# Reshaping a minibinder for a Rothia protein

The target is an Activator of Hsp90 ATPase homologue 1/2-like C-terminal domain-containing protein from Rothia, possibly just one domain of it.

Target sequence: MNFDFDTIALEQVLTFTHDFEATPEALYEAFTSAELLPQWFGPEGFTVPLDTVDIEVREGGPQKFVMVSEENPEFTSPVNGTFHKLVPGELIEGYEAIGVELAETHGMEEGSYFLNRTAFQKIDENTTRVTITQGPMDPAMHEMATAGWKSSFNKLNRILAA

Starting minibinder, 76 residues: GPFRNMTPEQRARFDELLEKMQEILEQYREGDPDAPEKLAELMDELREFFADTFQSTRFFFMFKFKYKEEIKEIQQ

The predicted pose of the binder on its target:
């Protein structure tokens, strides 16, 4: 698998930033911790049950969990991720298998991958810029995907402020 | 793959569903008592569309959140 956003058509790459009053290290932990991630991941109205979480923070390690709607608990959205590259406090890159069962294959099928990059950059004494890059994603979905991320980030802001 | 470009047929269907939502909102604001039921039916159609098109429920989550105020207006 070649982890390279440059091979994806530019219009199919979602990218946006969000600034947090937090350290890069605290944010990196929030994205990688099996204890912290379930507290904030998912838009308002969704939870991540702890018993669905399978996170091992290493290259090739799983980043798997299930988002569950509070209003309709039978409505779920699994995340079947795998870490590709980890630079503590700076960078998380990974793959996510979409529409393919992973249990029996041990890997991802070609053409079923969704690439994710999260970068953390300290921009002043108290502020870290998080850059989200994802693709391939139909441009018609970019606005909704960004809104979903921003909603999750509001939850993250609340736990970082506590 | 599920997050790649929609086919022209899928795009047309998505545009149709968005148009239906705007029509239901307009009908609700004009006093249509059937708007809540029409919205529930549309939400089922959207859920199926996202599952079929992207093999994932994630964009249905994001759609509901993006249009949360509109949906909530009608469901009240």
């Amino acid at each position: 698998m070649n982890f390279d956003f440059d091979t994806i058509a530019l219009e199919q790459v979602l990218t946006f930033t969000h600034d947090f009053e937090a350290t890069p290290e605290a944010l990196y932990e929030a994205f990688t911790s099996a204890e912290l991630l379930p507290q904030w991941f998912g838009p308002e109205g969704f939870t991540v049950p702890l018993d669905t979480v399978d996170i091992e923070v290493r290259e090739g390690g799983p980043q798997k969990f299930v988002m569950v709607s509070e209003e309709n608990p039978e409505f779920t959205s699994p995340v079947n991720g795998t870490f590709h590259k980890l630079v503590p406090g700076e960078l998380i890159e990974g793959y996510e298998a979409i529409g393919v069962e992973l249990a029996e294959t041990h890997g991802m099928e070609e053409g079923s991958y969704f690439l994710n990059r999260t970068a953390f950059q300290k921009i002043d004494e108290n502020t870290t810029r998080v850059t989200i890059t994802q693709g391939p994603m139909d441009p018609a979905m970019h606005e909704m995907a960004t809104a979903g991320w921003k909603s999750s980030f509001n939850k993250l802001n609340r736990i970082l402020a506590a | 793959g599920p997050f790649r470009n929609m086919t022209p047929e899928q795009r047309a269907r998505f545009d149709e569903l968005l148009e239906k939502m705007q029509e239901i909102l307009e009908q609700y604001r004009e006093g249509d008592p059937d708007a809540p039921e029409k919205l529930a039916e549309l939400m089922d159609e959207l859920r199926e569309f996202f599952a079929d098109t992207f093999q994932s429920t994630r964009f249905f989550f994001m759609f509901k959140f993006k249009y949360k105020e509109e949906i909530k207006e009608i469901q009240q």

The target's site combines a helix carrying M141, E143 and M144, strands carrying F75 to V79, E96 and S112 to F114, and loops around P43, G99 and D138. All structures here are computed, and every verdict on binding comes from a prediction, not a measurement.

Each mutant is made from, and compared with, the template, meaning the best design so far. Replacements are always in the binder.

## R4L, F14R and F60Y

What happens when binder R4, F14 and F60 change together? R4 rests on target P136, F14 lies against M141, and F60 grazes F75.

Result: Predicted binding is weaker, and the mutant cannot be placed reliably. Putting a charge beside the nonpolar target M141 may be costly, but the replacements cannot be judged separately.

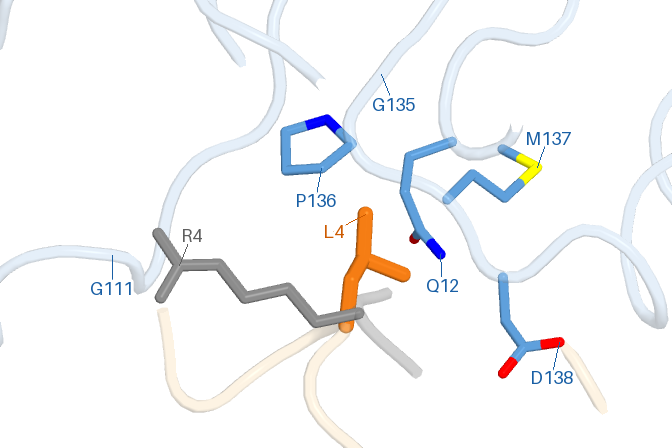
R4L near target Q12, P136 and D138, with the old side chain gray, the new one orange and target residues blue. These views use one predicted model apiece and draw its polar contacts as dashes; the text counts only contacts that most of the models share.

## R11K, F54M and F60S

How does the binder fare with these replacements? Its R11 and F60 only brush target A140 and F75, respectively, while its F54 packs against M141.

Result: The combination is predicted to be very damaging, and no dependable pose emerges. Losing two aromatic rings could loosen the interface or the binder's own core.

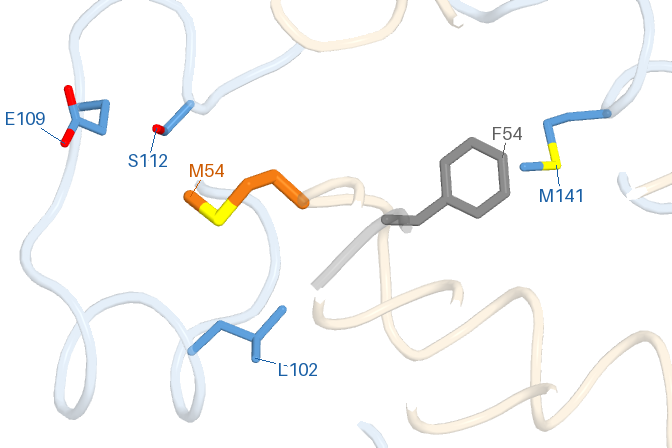
F54M with target L102, S112 and M141.

## G1S and K64S

What does serine do at binder positions 1 and 64? G1 skims target G111, and K64 sits at the edge of E71 and N72.

Result: The pair is predicted to be tolerated, with no real change, and the template stays. Binder S1 brushes target S112, and S64 has no lasting partner. Binder K68 gains a salt bridge to target E71, perhaps offsetting losses that include the bridge from binder K66 to target E143.

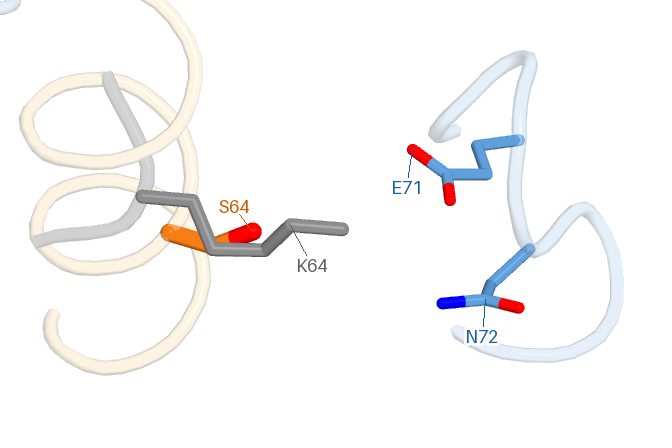
K64S beside target E71 and N72.

## M6Y, F60Y and F63M

What follows from changing binder M6, F60 and F63? M6 touches target D138 and hydrogen-bonds to it through the backbone, F60 grazes F75, and F63 leans on M144.

Result: These replacements are predicted to be harmful, leaving the pose uncertain. A flexible methionine may cover target M144 less well than a ring, though either tyrosine could also be responsible.

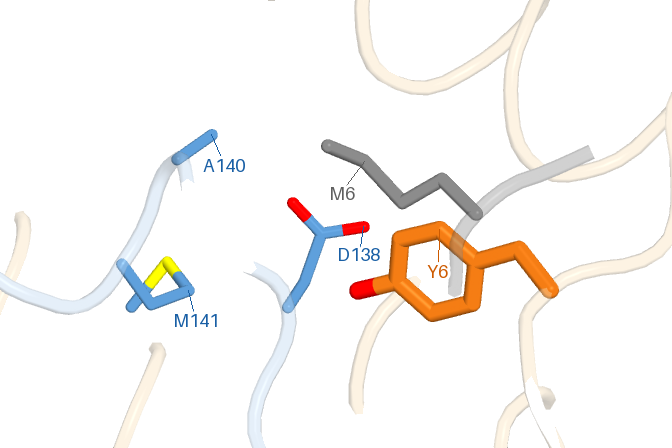
M6Y near target D138, A140 and M141.

## F50Y

What does one added hydroxyl do? Binder F50, in helix 2, presses against target M141 and M144.

Result: Predicted binding weakens, and no convincing complex forms in the model. A likely explanation is that the hydroxyl lands in nonpolar surroundings, where it gives up water without finding a hydrogen-bond partner.

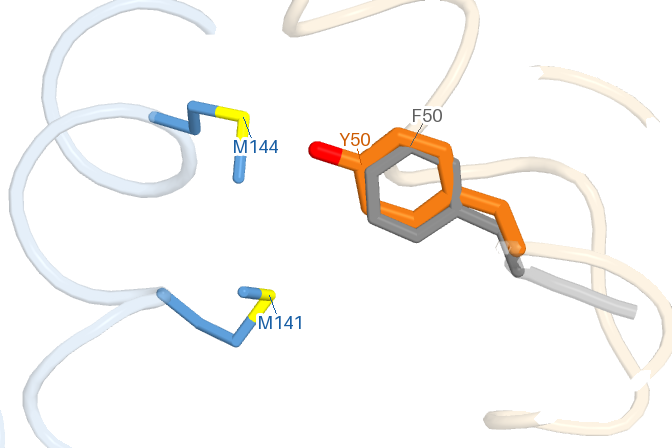
F50Y beside target M141 and M144.

## F59Y

How does the same replacement behave in helix 3? Binder F59 lies against target M137 and M141.

Result: Predicted binding is stronger, and this mutant becomes the template. Y59 keeps the same partners. Elsewhere, binder F3 gains a backbone hydrogen bond to target Q12 and contact with Y113 and P136, while binder R4 leaves P136. The hydroxyl shows no bond of its own to the target, so the benefit may be indirect.

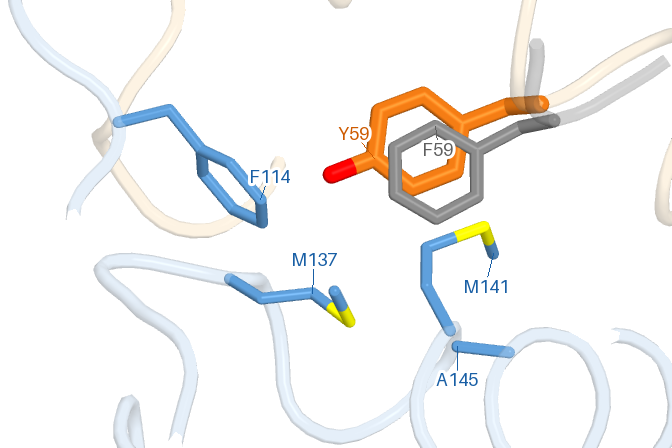
F59Y among target F114, M137, M141 and A145.

## R4L and F65W

What about leucine in the opening loop and a larger ring in helix 3? Binder R4 now only skims target Q12 and D138, while F65 sits against P43, A147 and S151.

Result: This pair is predicted to be damaging. Binder W65 adds contact with target G148 and a hydrogen bond to S151, and L4 brushes D138. However, binder F3 loses its hold on target Q12, S112 and Y113. The local gain may be outweighed by disturbance of the opening loop.

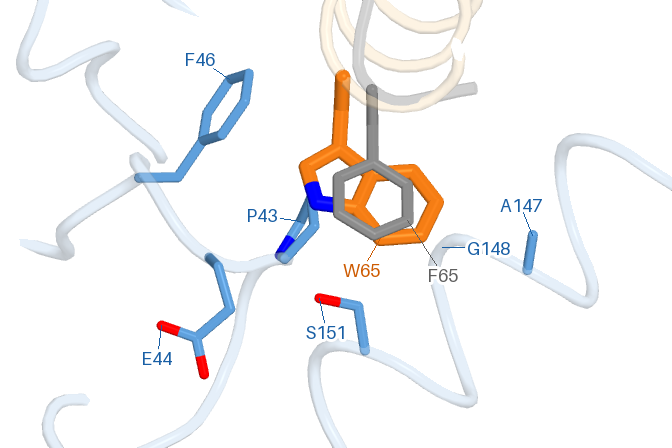
F65W with target P43, A147, G148 and S151.

## N5G, R58Q and F60Y

How do these replacements affect the interface? Binder N5 hydrogen-bonds to target Q12 and touches D138. R58 rests on target M67, hydrogen-bonds with S77 and P78, and forms a salt bridge with E96. F60 now lies on target F75.

Result: Predicted binding is much weaker, with no trustworthy pose. Glutamine cannot supply arginine's charge and glycine has no side chain to bond with, so lost polar contacts are a plausible cause.

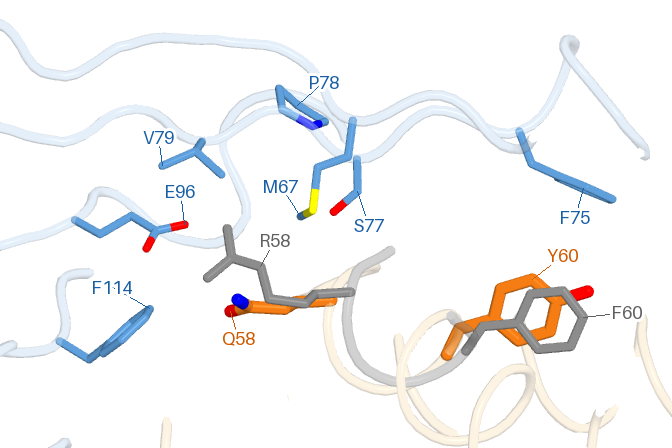
R58Q and F60Y near target M67, F75, S77, P78 and E96.

## R4Y, F50V and F63H

What if binder position 4 gains a ring while two phenylalanines change? R4 is in faint contact with target Q12 and D138, F50 covers M141, and F63 covers M144.

Result: The set is predicted to be very harmful, and its placement is unresolved. Smaller valine and more polar histidine probably suit the target's methionines poorly, although R4Y may contribute.

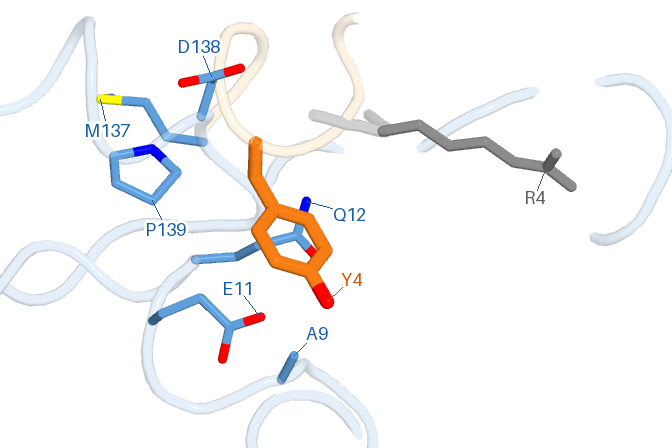
R4Y near target Q12, M137 and D138, with the mutant laid onto the earlier design's pose.

## R4N and Q55G

What do shorter residues do in the binder's loops? R4 hardly reaches target Q12 and D138, and Q55 just brushes I98 and G99.

Result: The pair is predicted to be advantageous and is carried into the template. Binder N4 hydrogen-bonds to target S112 and the backbones of Y113 and P136, rests on P136, and pairs backbone to backbone with D138. G55 skims target G99 and L102. Binder P2 and F3 settle on target M108 as F3 leaves Q12, Y113 and F114. Asparagine's short amide seems well matched to the exposed backbone, but glycine may share the credit.

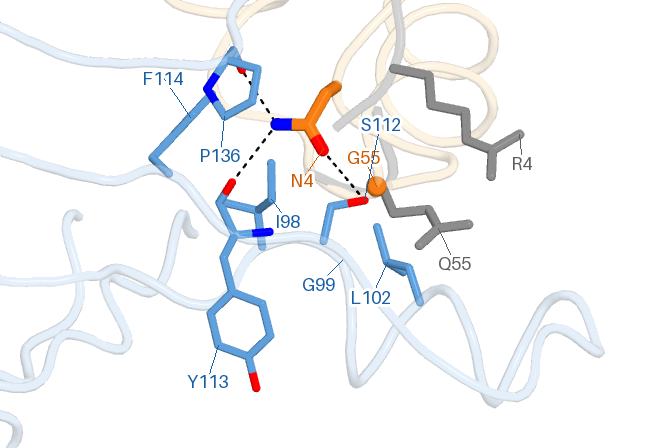
R4N and Q55G with target G99, S112, Y113 and P136, the old binder laid onto the new pose.

## P2Q

What does glutamine do in place of binder P2, which rests on target M108?

Result: The replacement is predicted to be harmless but brings no gain, so proline stays. Binder Q2 only grazes target M108 and S112, and binder F61 loses contact with target S69. The proline's packing appears dispensable.

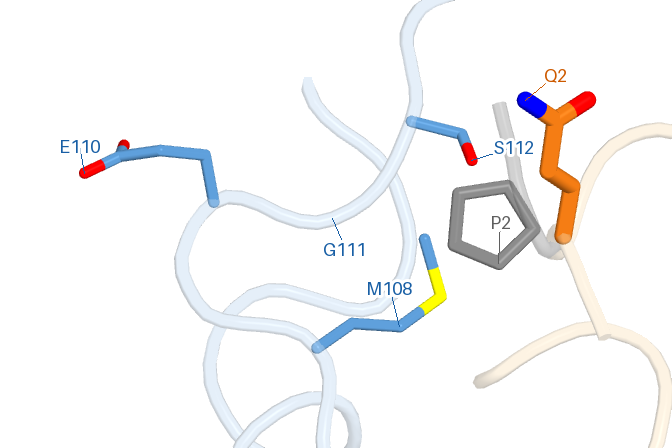
P2Q near target M108, G111 and S112.

## G1K

How does a lysine behave at the binder's tip, where G1 makes slight contact with target S112?

Result: Predicted binding is essentially unchanged, and the template is kept. Binder K1 finds no stable partner, probably remaining in solvent. Binder P2 slips off target M108 and binder R58 loses its hydrogen bond to target S77, at little apparent cost.

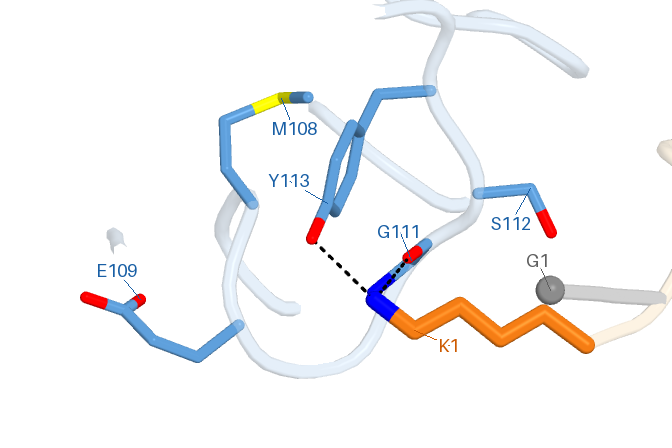
G1K near target M108, E109 and S112.

## F50R

What happens with arginine in place of binder F50, which packs against target M141?

Result: Predicted binding becomes far weaker, and the model settles on no reliable arrangement. Burying a charge against methionine is probably expensive. Together with the tyrosine and valine mutants, this suggests that position 50 needs a large, wholly nonpolar side chain.

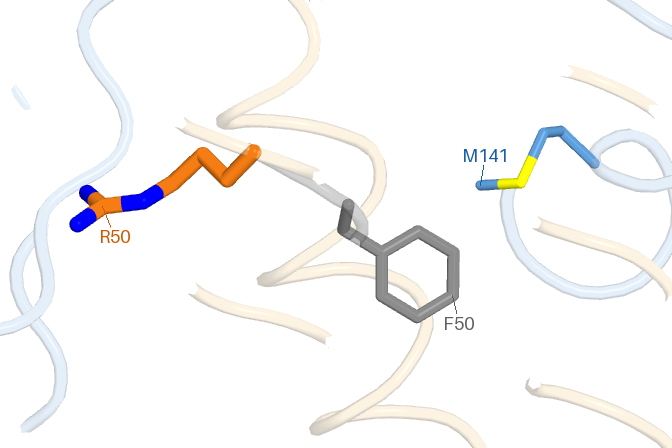
F50R beside target M141.

## R58A and Y59F

What comes of changing these neighbours in helix 3? Binder R58 engages target M67, S77, P78 and E96, while Y59 rests on M141.

Result: Together they are predicted to be severely damaging. Binder A58 merely brushes target S77, and the salt bridge is gone. F59 still covers target M141, but binder F3 loses target G99, M108 and S112. Losing arginine's network is a likely cause, compounded by undoing the favorable F59Y replacement.

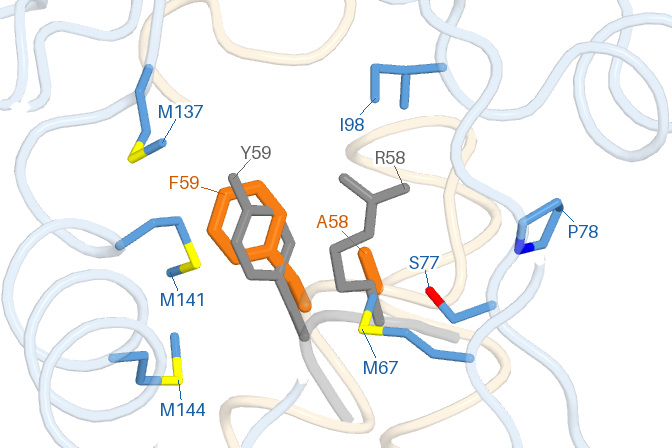
R58A and Y59F with target M67, S77, P78 and M141.

## F3A

What does trimming binder F3 to alanine do? Its ring lies among target G99, A103, M108 and G111, and its backbone hydrogen-bonds to S112.

Result: Alanine is predicted to be tolerated, with binding about level, and the template keeps F3. Binder A3 touches target I98 and retains the bond to S112, while binder P2 leaves target M108. The backbone may matter more here than the ring.

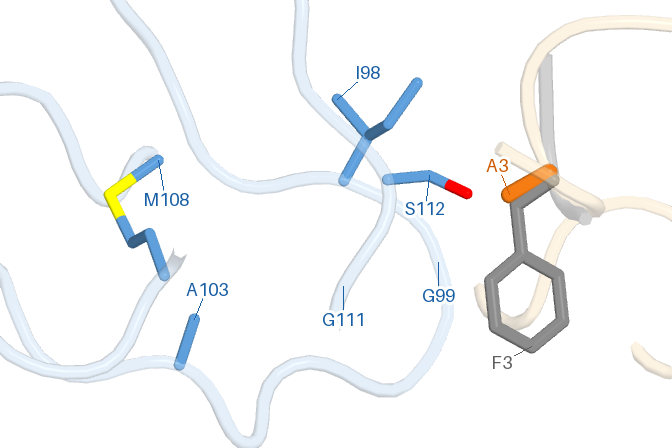
F3A with target I98, G99, M108 and S112.

## A40M, F65A and Q75Y

How does the binder respond to one replacement at the interface and two outside it? Its F65 now rests on target S151, while its A40 and Q75 have no persistent target contact.

Result: The combination is predicted to be helpful, and all three replacements enter the template. Binder A65 nestles against target P43, while M40 and Y75 remain unengaged. Binder G55 gains a backbone hydrogen bond with target G99, and binder F61 moves from target S69 onto T76 and S77. A smaller residue may let helix 3 seat better, though the other replacements could act through the binder's fold.

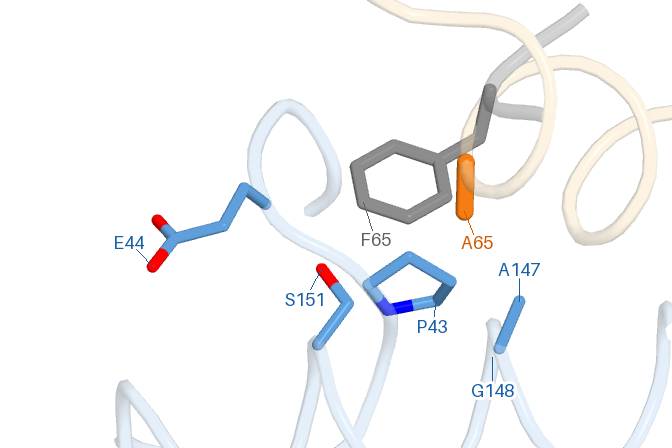
F65A near target P43, A147 and S151.

## N5I, P36K and S56T

What is the effect of these scattered replacements? Binder N5 hydrogen-bonds to target Q12 and touches D138, P36 has no regular partner, and S56 grazes target S77.

Result: Predicted binding holds roughly steady, so none is adopted. Binder I5 lies against target Q12 and D138, K36 stays unengaged, and T56 still grazes S77. Binder M6 and Y59 gain contact with target D138 and F114, respectively. Packing may compensate for the missing hydrogen bond.

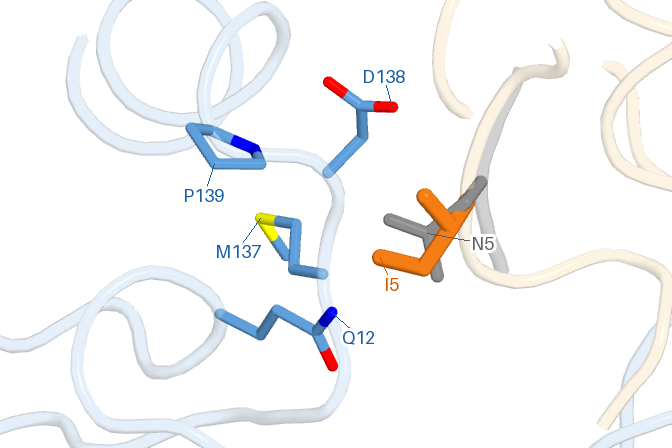
N5I beside target Q12 and D138.

## A51M, F63V and A65G

What if one binder side chain grows and two shrink? A51 skims target L102, F63 covers M144, and A65 rests on P43.

Result: This mutant has weaker predicted binding, and the template stands. Binder M51 still only skims target L102, V63 keeps contact with M144, and G65 just brushes P43 and F46. Binder F60 gains target F75, but F50 loses target M144 and K66 loses its salt bridge to target E143. Thinner packing and glycine's tendency to destabilize helices are both plausible causes.

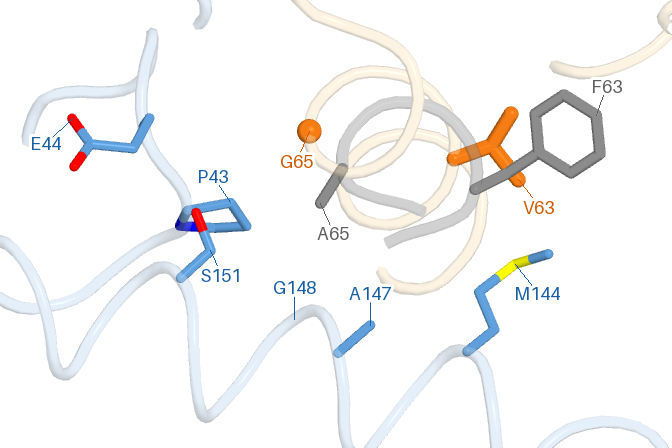
A65G and F63V near target P43, M144 and A147.

## The final design

The best design carries R4N, A40M, Q55G, F59Y, F65A and Q75Y. Its predicted binding is much stronger than that of the starting binder, and its interface is modelled with confidence.

Final sequence: GPFNNMTPEQRARFDELLEKMQEILEQYREGDPDAPEKLMELMDELREFFADTFGSTRYFFMFKAKYKEEIKEIYQ

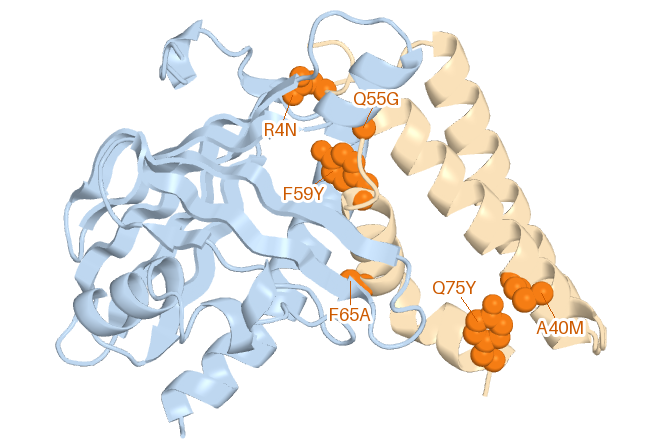
The whole final complex, with the target pale blue, the binder pale orange and side chains that differ from the start as orange spheres.

## What does this target want from a binder?

The predictions favor nonpolar cover for target M141 and M144, supplied by binder F14, F50, F54, M62 and F63. The evidence is clearest for phenylalanine at position 50, while tyrosine is preferred at 59. Binder F61 covers target F46, M67 and F75 to S77, although it is never varied.

Around that core, the predictions favor arginine at binder position 58, reaching target E96 and the P78 backbone, and asparagine at 4, bonding to target S112, Y113 and P136. Glycine at 55 and alanine at 65 also appear suitable, though, like asparagine at 4, each arrives with other replacements. Binder K64 and K66 form salt bridges to target E71 and E143, and positions 1 to 3 accept some variation.

The predictions argue against a hydroxyl or a charge at position 50. Less directly, they argue against removing R58, giving up the rings at 54, 60 and 63, or placing tryptophan or glycine at 65.